# Fitting a minibinder to an anti-sigma F factor antagonist

How do you cover a patch of protein that is both oily and charged? Our target, the anti-sigma F factor antagonist from Lachnospiraceae, presents isoleucines and a phenylalanine among serines, an arginine and a lysine. A binder has to bury that hydrocarbon without stranding the polar groups beside it.

Here is the target: MQLNFDKVNNILIVSIEGEIDHHTAEEIRTRIEDEFYSLNVKNMIFDFSKVTFMDSSGIGMVIGRYKYVKNFGGKVVVAKVNETFDRIFKISGLYKIIKCYETLDEAVSAISGVIK

And here is our starting design, a helical minibinder of 93 residues: SEFEERLENFYNYLLGMAMRFIQRGESKDEFLENFEDVIDNKLADFGLEEFYDDFMDVYYKLERAKDSLSDDEFARLFMDLINEAFDRLRQQQ

Computed backbone of the complex, before any changes:
Amino acid sequence: MQLNFDKVNNILIVSIEGEIDHHTAEEIRTRIEDEFYSLNVKNMIFDFSKVTFMDSSGIGMVIGRYKYVKNFGGKVVVAKVNETFDRIFKISGLYKIIKCYETLDEAVSAISGVIK
Amino acid sequence: SEFEERLENFYNYLLGMAMRFIQRGESKDEFLENFEDVIDNKLADFGLEEFYDDFMDVYYKLERAKDSLSDDEFARLFMDLINEAFDRLRQQQ
Repeated sequence: MQLNFDKVNNILIVSIEGEIDHHTAEEIRTRIEDEFYSLNVKNMIFDFSKVTFMDSSGIGMVIGRYKYVKNFGGKVVVAKVNETFDRIFKISGLYKIIKCYETLDEAVSAISGVIK
Repeated sequence: SEFEERLENFYNYLLGMAMRFIQRGESKDEFLENFEDVIDNKLADFGLEEFYDDFMDVYYKLERAKDSLSDDEFARLFMDLINEAFDRLRQQQ
């Protein structure tokens, strides 16, 4: 599992590559908290384009970050979700609280509320 | 509450089963065998053994419907029936 961070304004972009299981989900949570704090960001985008497998701990990790960020008035969205994870996010109920975007640019625009 | 925590733990386990079904290409028959095994042999681990009949009802509804559903519809029905069962169990407390 590889994890990469990018910053766009006050948005942390979290790009996950590989498998999300109980062990890696805890690593992801810890590293996100460190980056979120150190970069003084408010919002978060998960990029799922390179995720190959996910168990229920991955759903819990994403929801946990949603609740954490929401407590500070921020937003969490997901992006670049393939058909397999789209089905998973539907059945898990994730889409009831977290929106999905096809591209990172769309996700950034949605969080920023920018209507140019 | 302790009861809500037990339900949440079992929910996450069952969601994990549905996610593996979607990701790993299990047949509906394989999934149902695994689900029946969970009901028969793992409910006690979650402190939910008194609700055996409630979860067997979910099993039978899925078994009756499986041949008329796509895999996606089957996985959705599973999670819908689980959520309905959990709602009923919460009302009983």

Every structure and outcome we discuss comes from computed predictions, and none is measured. Swaps always refer to the binder, and each trial modifies the current lead, the best design so far.

## Helix 1 and the target's loop

We begin with Gln23Leu/Asp72Ala. Gln23, on helix 1, rests against target Phe53 and Ile88 and hydrogen-bonds to the backbone of target Met54. Asp72, on helix 4, forms a salt bridge with target Arg87. The variant is predicted to bind far less avidly than the starting design, and no reliable complex emerges. Neither new side chain can make those polar bonds, though we cannot tell which loss matters more.

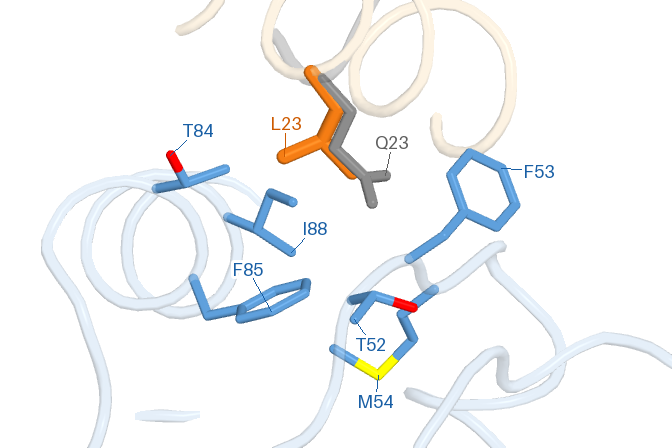
Gln23Leu near target Phe53, Met54 and Ile88, with the old side chain gray, the new one orange and target residues blue. The close-ups each come from a single predicted structure, whose polar contacts are dashed; the text counts only contacts that most of the models share.

Next comes Gly16Leu/Met19Thr. Gly16 grazes target Ser56, while Met19 lies across target Met54, Asp55, Ser56, Ile59 and Ile88. In the prediction, the pair appears severely detrimental to binding, leaving the binder's placement uncertain. Threonine probably lacks methionine's reach, and leucine may crowd the space glycine leaves open.

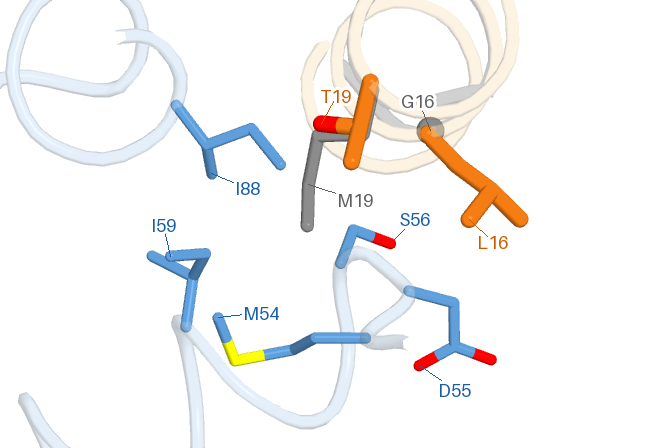
Met19Thr and Gly16Leu beside target Met54, Ser56, Ile59 and Ile88.

Now take Tyr11Glu/Leu15Phe/Gly16Asn/Asp72Phe. Tyr11 brushes target Ile91 and Ser92, and Leu15 presses on both, plus target Ser56 and Ile59. Gly16 and Asp72 sit as before. The predicted effect on binding is detrimental. Phe15 keeps leucine's partners, Asn16 hydrogen-bonds to target Ser56, and Phe72 meets target Arg87, Lys90 and Ile91. Those gains may not repay the loss of the salt bridge and of binder Asn12's backbone hydrogen bond.

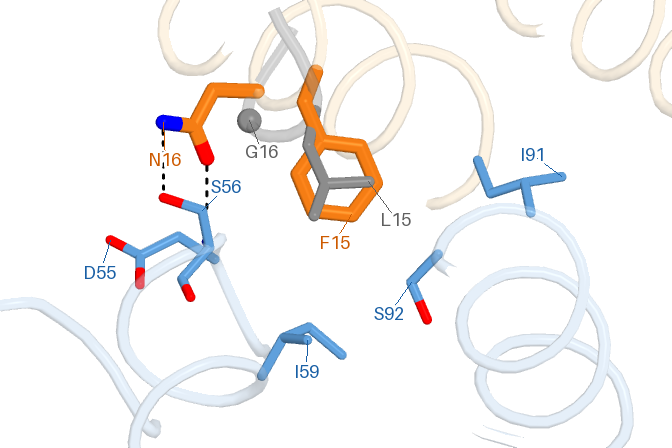
Leu15Phe and Gly16Asn with target Ser56, Ile59, Ile91 and Ser92.

## Around the target's Arg87, Lys90 and Ile91

In Glu4Leu/Met56Phe/Val58Ile/Arg76Gln, the first three positions have no lasting contact with the target, while Arg76, on helix 4, sits near target Lys90. This variant is predicted to bind more avidly and becomes the current lead, with all four swaps carried forward. Gln76 now leans on target Ile91. Relieving repulsion between positive charges is a plausible reason, though the other swaps may contribute.

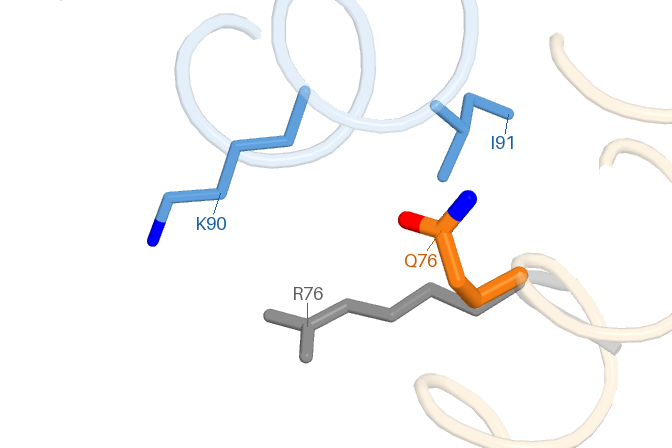
Arg76Gln beside target Lys90 and Ile91.

Consider Leu15Phe/Ile22Val/Gln23Trp. Leu15 now touches target Ser56, Ile59 and Ser92, Ile22 covers target Arg87, Ile88 and Ile91, and Gln23 holds the target's loop. The combination appears very harmful to predicted binding, with no trustworthy arrangement of the chains. Perhaps the larger rings fit poorly while valine leaves a gap.

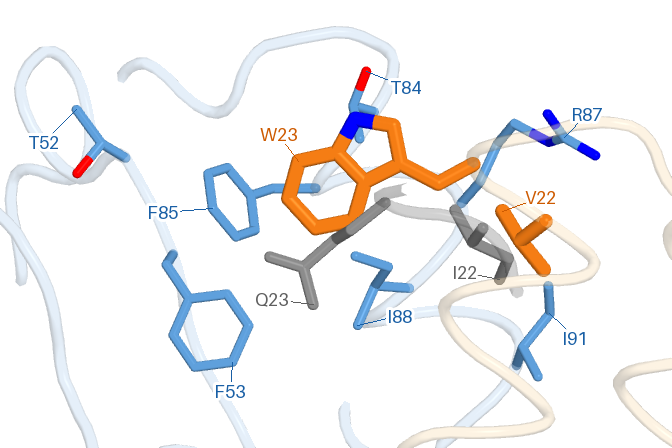
Gln23Trp and Ile22Val with target Phe53, Arg87, Ile88 and Ile91.

Leu15Met/Asp72Met changes that same leucine and the partner of target Arg87. The computed effect on binding is strongly detrimental. Met15 retains only target Ser92, and Met72 touches target Arg87 without pairing with its charge. Binder Ile22 also loses that arginine, and binder Gln76 loses target Ile91. Flexible, neutral chains seem poor substitutes for matched shape and charge.

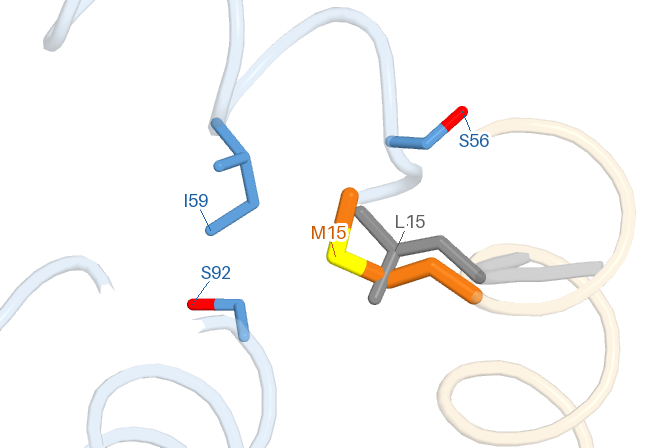
Leu15Met near target Ser56, Ile59 and Ser92.

Ile22Leu/Gln23Leu/Arg24Pro alters a stretch running from the target's helix to its loop, where binder Arg24 lies against target Phe53. We expect this variant to bind far less avidly than the current lead. It finds no convincing position, possibly because proline disrupts helix 1 and Leu23 cannot make glutamine's hydrogen bond.

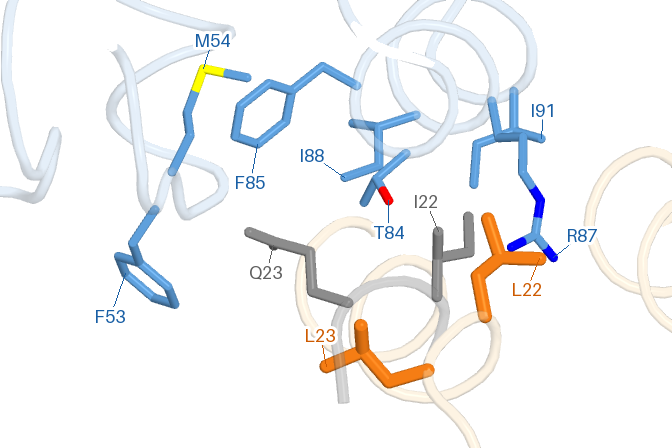
Ile22Leu and Gln23Leu with target Phe53, Met54, Arg87 and Ile88.

## From the target's Ser56 across to Ile91

Turn to Asn9Leu/Asn12Gly/Leu15Ser/Ala18Glu. Asn9 has no regular target partner, Asn12 makes a backbone hydrogen bond to target Ser56, Leu15 covers target Ile59 and nearby serines, and Ala18 skims target Ile91. As modelled, the set appears highly detrimental to binding. Gly12 preserves the backbone bond, but Ser15 scarcely reaches target Ser56. Lost leucine packing is a likely cost, as is Glu18's charge near an oily side chain.

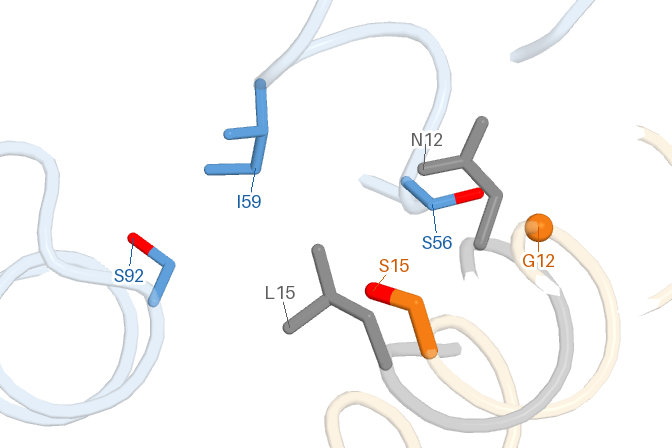
Leu15Ser and Asn12Gly beside target Ser56, Ile59 and Ser92.

Asn12Tyr/Arg24Met/Gln76Val replaces residues touching target Ser56, Phe53 and Ile91, respectively. The predicted effect on binding is about neutral, so the current lead stays. Tyr12 keeps the backbone bond and adds packing against target Ser56, Ile59 and Gly60, while Met24 still meets target Phe53. Val76 only grazes target Ile91, and binder Ile22 loses target Arg87, so gains and losses may cancel.

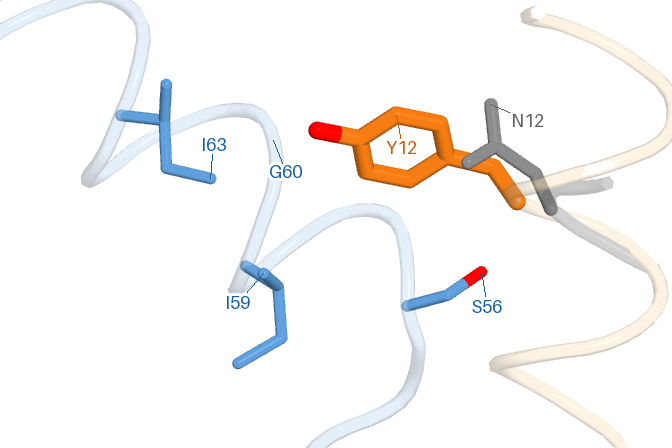
Asn12Tyr with target Ser56, Ile59, Gly60 and Ile63.

What about Ala18Met/Ile22Gln? Ala18 just reaches target Ile91, which Ile22 covers along with target Arg87 and Ile88. The variant is predicted to bind less avidly than the current lead. Met18 settles against target Ile91 and Ser92. Gln22 hydrogen-bonds to target Arg87 and keeps Ile88 but gives up Ile91, suggesting that a polar bond is a poor trade for hydrophobic cover here.

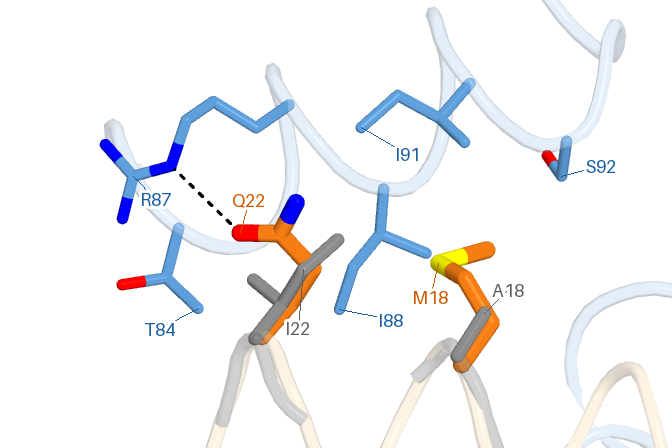
Ile22Gln and Ala18Met near target Arg87, Ile88, Ile91 and Ser92.

Asn12Met/Ala75Arg/Met79Trp changes the partner of target Ser56 and two helix 4 residues facing target Ile91, Ala75 loosely and Met79 closely. The swaps appear severely detrimental to computed binding. Met12 touches target Ser56 without the backbone bond. Trp79 contacts target Ile91, but binder Ile22 and Gln76 no longer do, and Arg75 lands near target Arg87. Crowding and charge repulsion are both plausible.

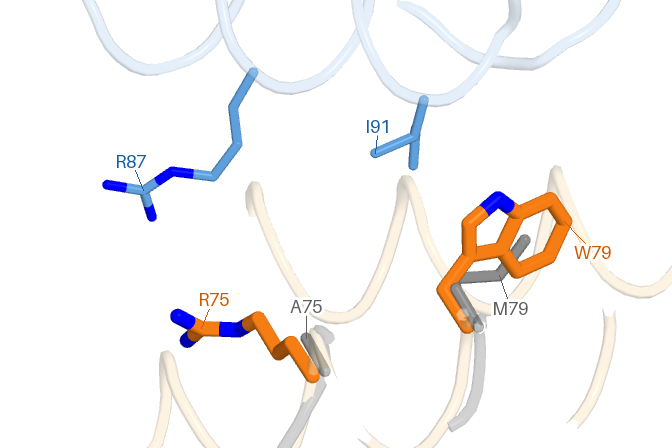
Met79Trp and Ala75Arg beside target Arg87 and Ile91.

In Leu15Ala/Arg24Phe, the old leucine spans target Ser56, Ile59 and Ser92, and the old arginine rests on target Phe53. The expected effect on binding is sharply unfavorable, and no dependable complex forms. Alanine may leave a hollow over target Ile59, although this trial alone cannot separate the swaps.

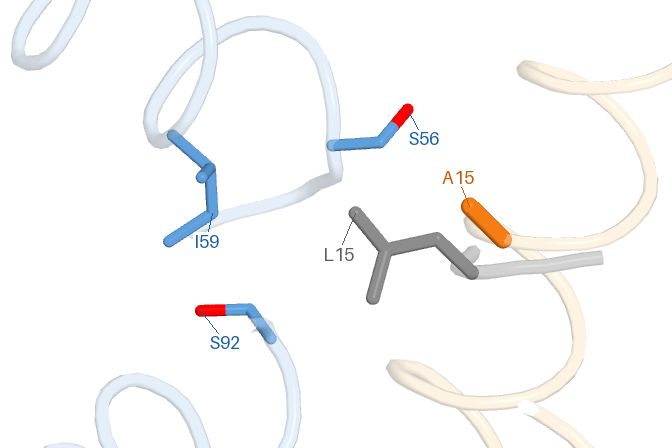
Leu15Ala with target Ser56, Ile59 and Ser92.

## Where helices 1 and 4 meet the target

Ile22Arg/Gln76Phe/Met79Ile replaces residues that all contact target Ile91. This variant is predicted to bind much less avidly than the current lead, and its docking is unresolved. Arg22 would put a positive charge on hydrophobic surface beside target Arg87, a probable penalty, though the helix 4 swaps may also matter.

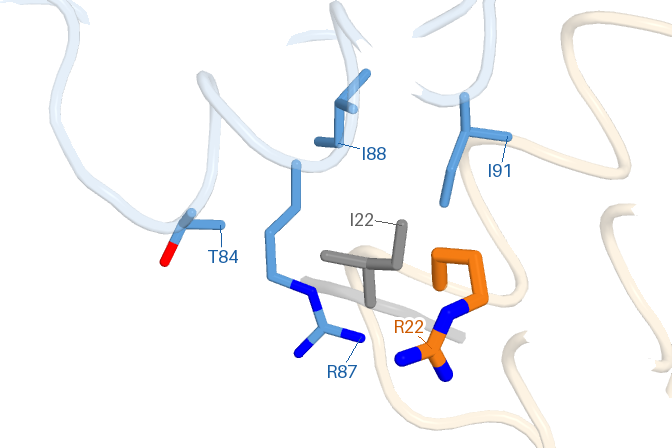
Ile22Arg near target Thr84, Arg87, Ile88 and Ile91.

Ala18Val/Gln76Ile also borders target Ile91, which Ala18 brushes and Gln76 leans on. The pair appears strongly detrimental to modelled binding. Both contacts persist, and binder Asp80 gains a salt bridge to target Lys96. However, binder Asn12 loses its backbone bond, Met19 loses target Met54, and Gln23 loses target Phe53. The branched side chains may shift the binder away from the loop.

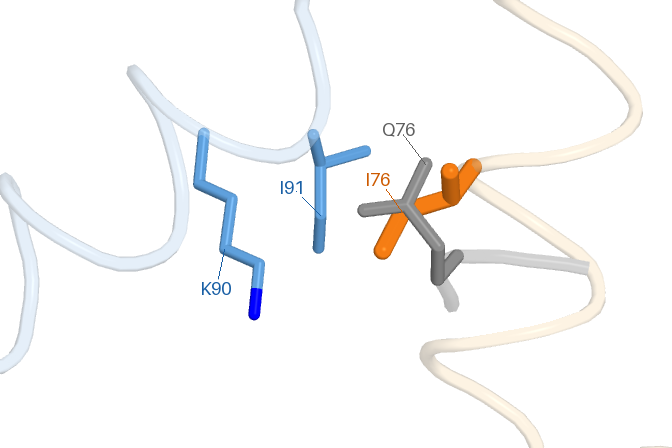
Gln76Ile beside target Lys90 and Ile91.

## The face of helix 1 and the residues behind it

Now consider Arg24Phe/Tyr52Lys/Gln92Leu. Arg24 touches target Phe53, while binder Tyr52 and Gln92 have no consistent target contact. The predicted effect on binding is favorable, and all three swaps enter the current lead. Phe24 lies against target Phe53, and the other two remain off the interface. Pairing aromatic rings may help, though it does not rescue the earlier Leu15Ala variant and is not tested alone.

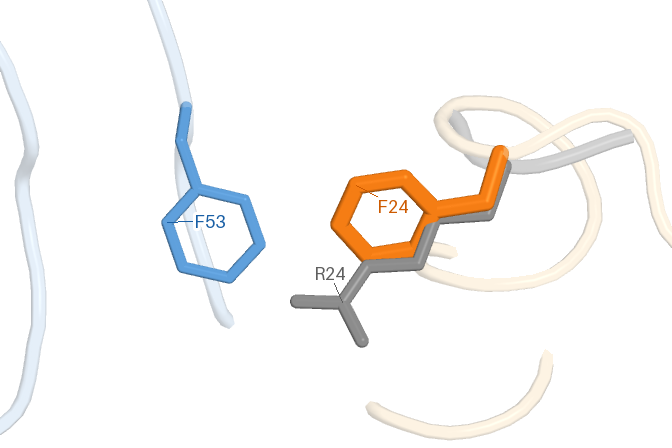
Arg24Phe with target Phe53.

Asn12Gln/Leu15Phe/Ala18Val/Gln76Ala revisits the backbone bond to target Ser56, the leucine over target Ile59, and two neighbors of target Ile91. The variant is expected to bind far less avidly than the current lead. Gln12 loses the bond, Phe15 loses target Ser92, and Val18 and Ala76 hardly reach target Ile91. These losses probably add up.

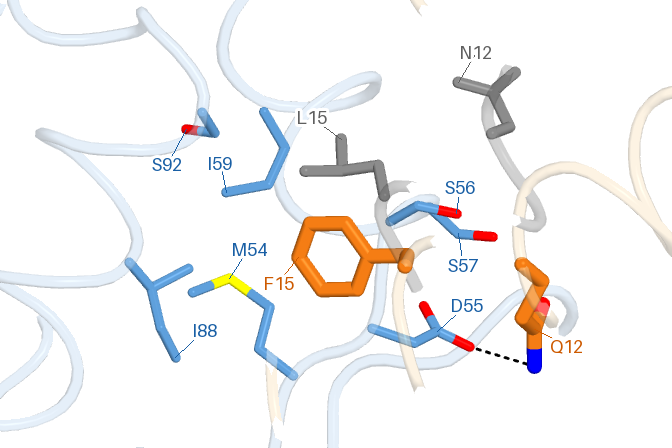
Leu15Phe and Asn12Gln near target Ser56, Ser57, Ile59 and Ser92.

Phe21Met/Phe78Tyr changes residues on helices 1 and 4, neither in sustained contact with the target. The pair appears beneficial to predicted binding and joins the current lead. Neither new residue engages the target, so contacts do not explain the gain. Altered packing within the binder is one possibility.

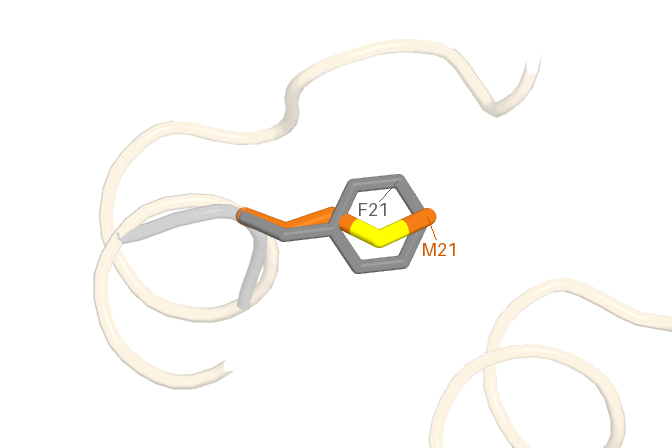
Phe21Met on the binder, with no target residue close enough to show.

## What this surface wants

That variant is the best overall, predicted to bind far better than the starting design. It carries Glu4Leu/Phe21Met/Arg24Phe/Tyr52Lys/Met56Phe/Val58Ile/Arg76Gln/Phe78Tyr/Gln92Leu.

Here is its sequence: SEFLERLENFYNYLLGMAMRMIQFGESKDEFLENFEDVIDNKLADFGLEEFKDDFFDIYYKLERAKDSLSDDEFAQLYMDLINEAFDRLRQLQ

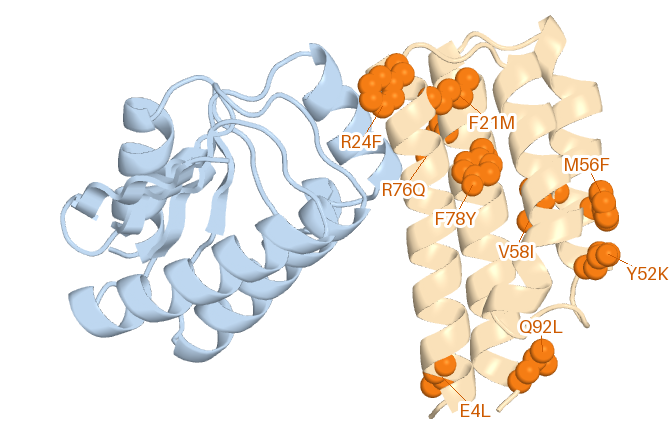
The whole final complex, with the target pale blue, the binder pale orange and side chains that differ from the start as orange spheres.

The predictions favor a hydrophobic ridge on the binder's helix 1: Leu15 over target Ile59, long Met19 between the target's loop and Ile88, and Ile22 across target Ile88 and Ile91. Polar anchors surround it, with binder Asn12 making a backbone bond to target Ser56, Gln23 bonding to the backbone of target Met54, and Asp72 pairing with target Arg87. Binder Met79 adds cover for target Ile91.

At the edges, they favor aromatic Phe24 against target Phe53 and uncharged Gln76 near target Lys90, though each arrives with other swaps. They disfavor variants that reshape binder Leu15, shorten Met19, make position 22 polar, remove the anchors or bring positive charge toward target Arg87. Every predicted gain leaves the ridge and anchors intact and changes residues around or behind them.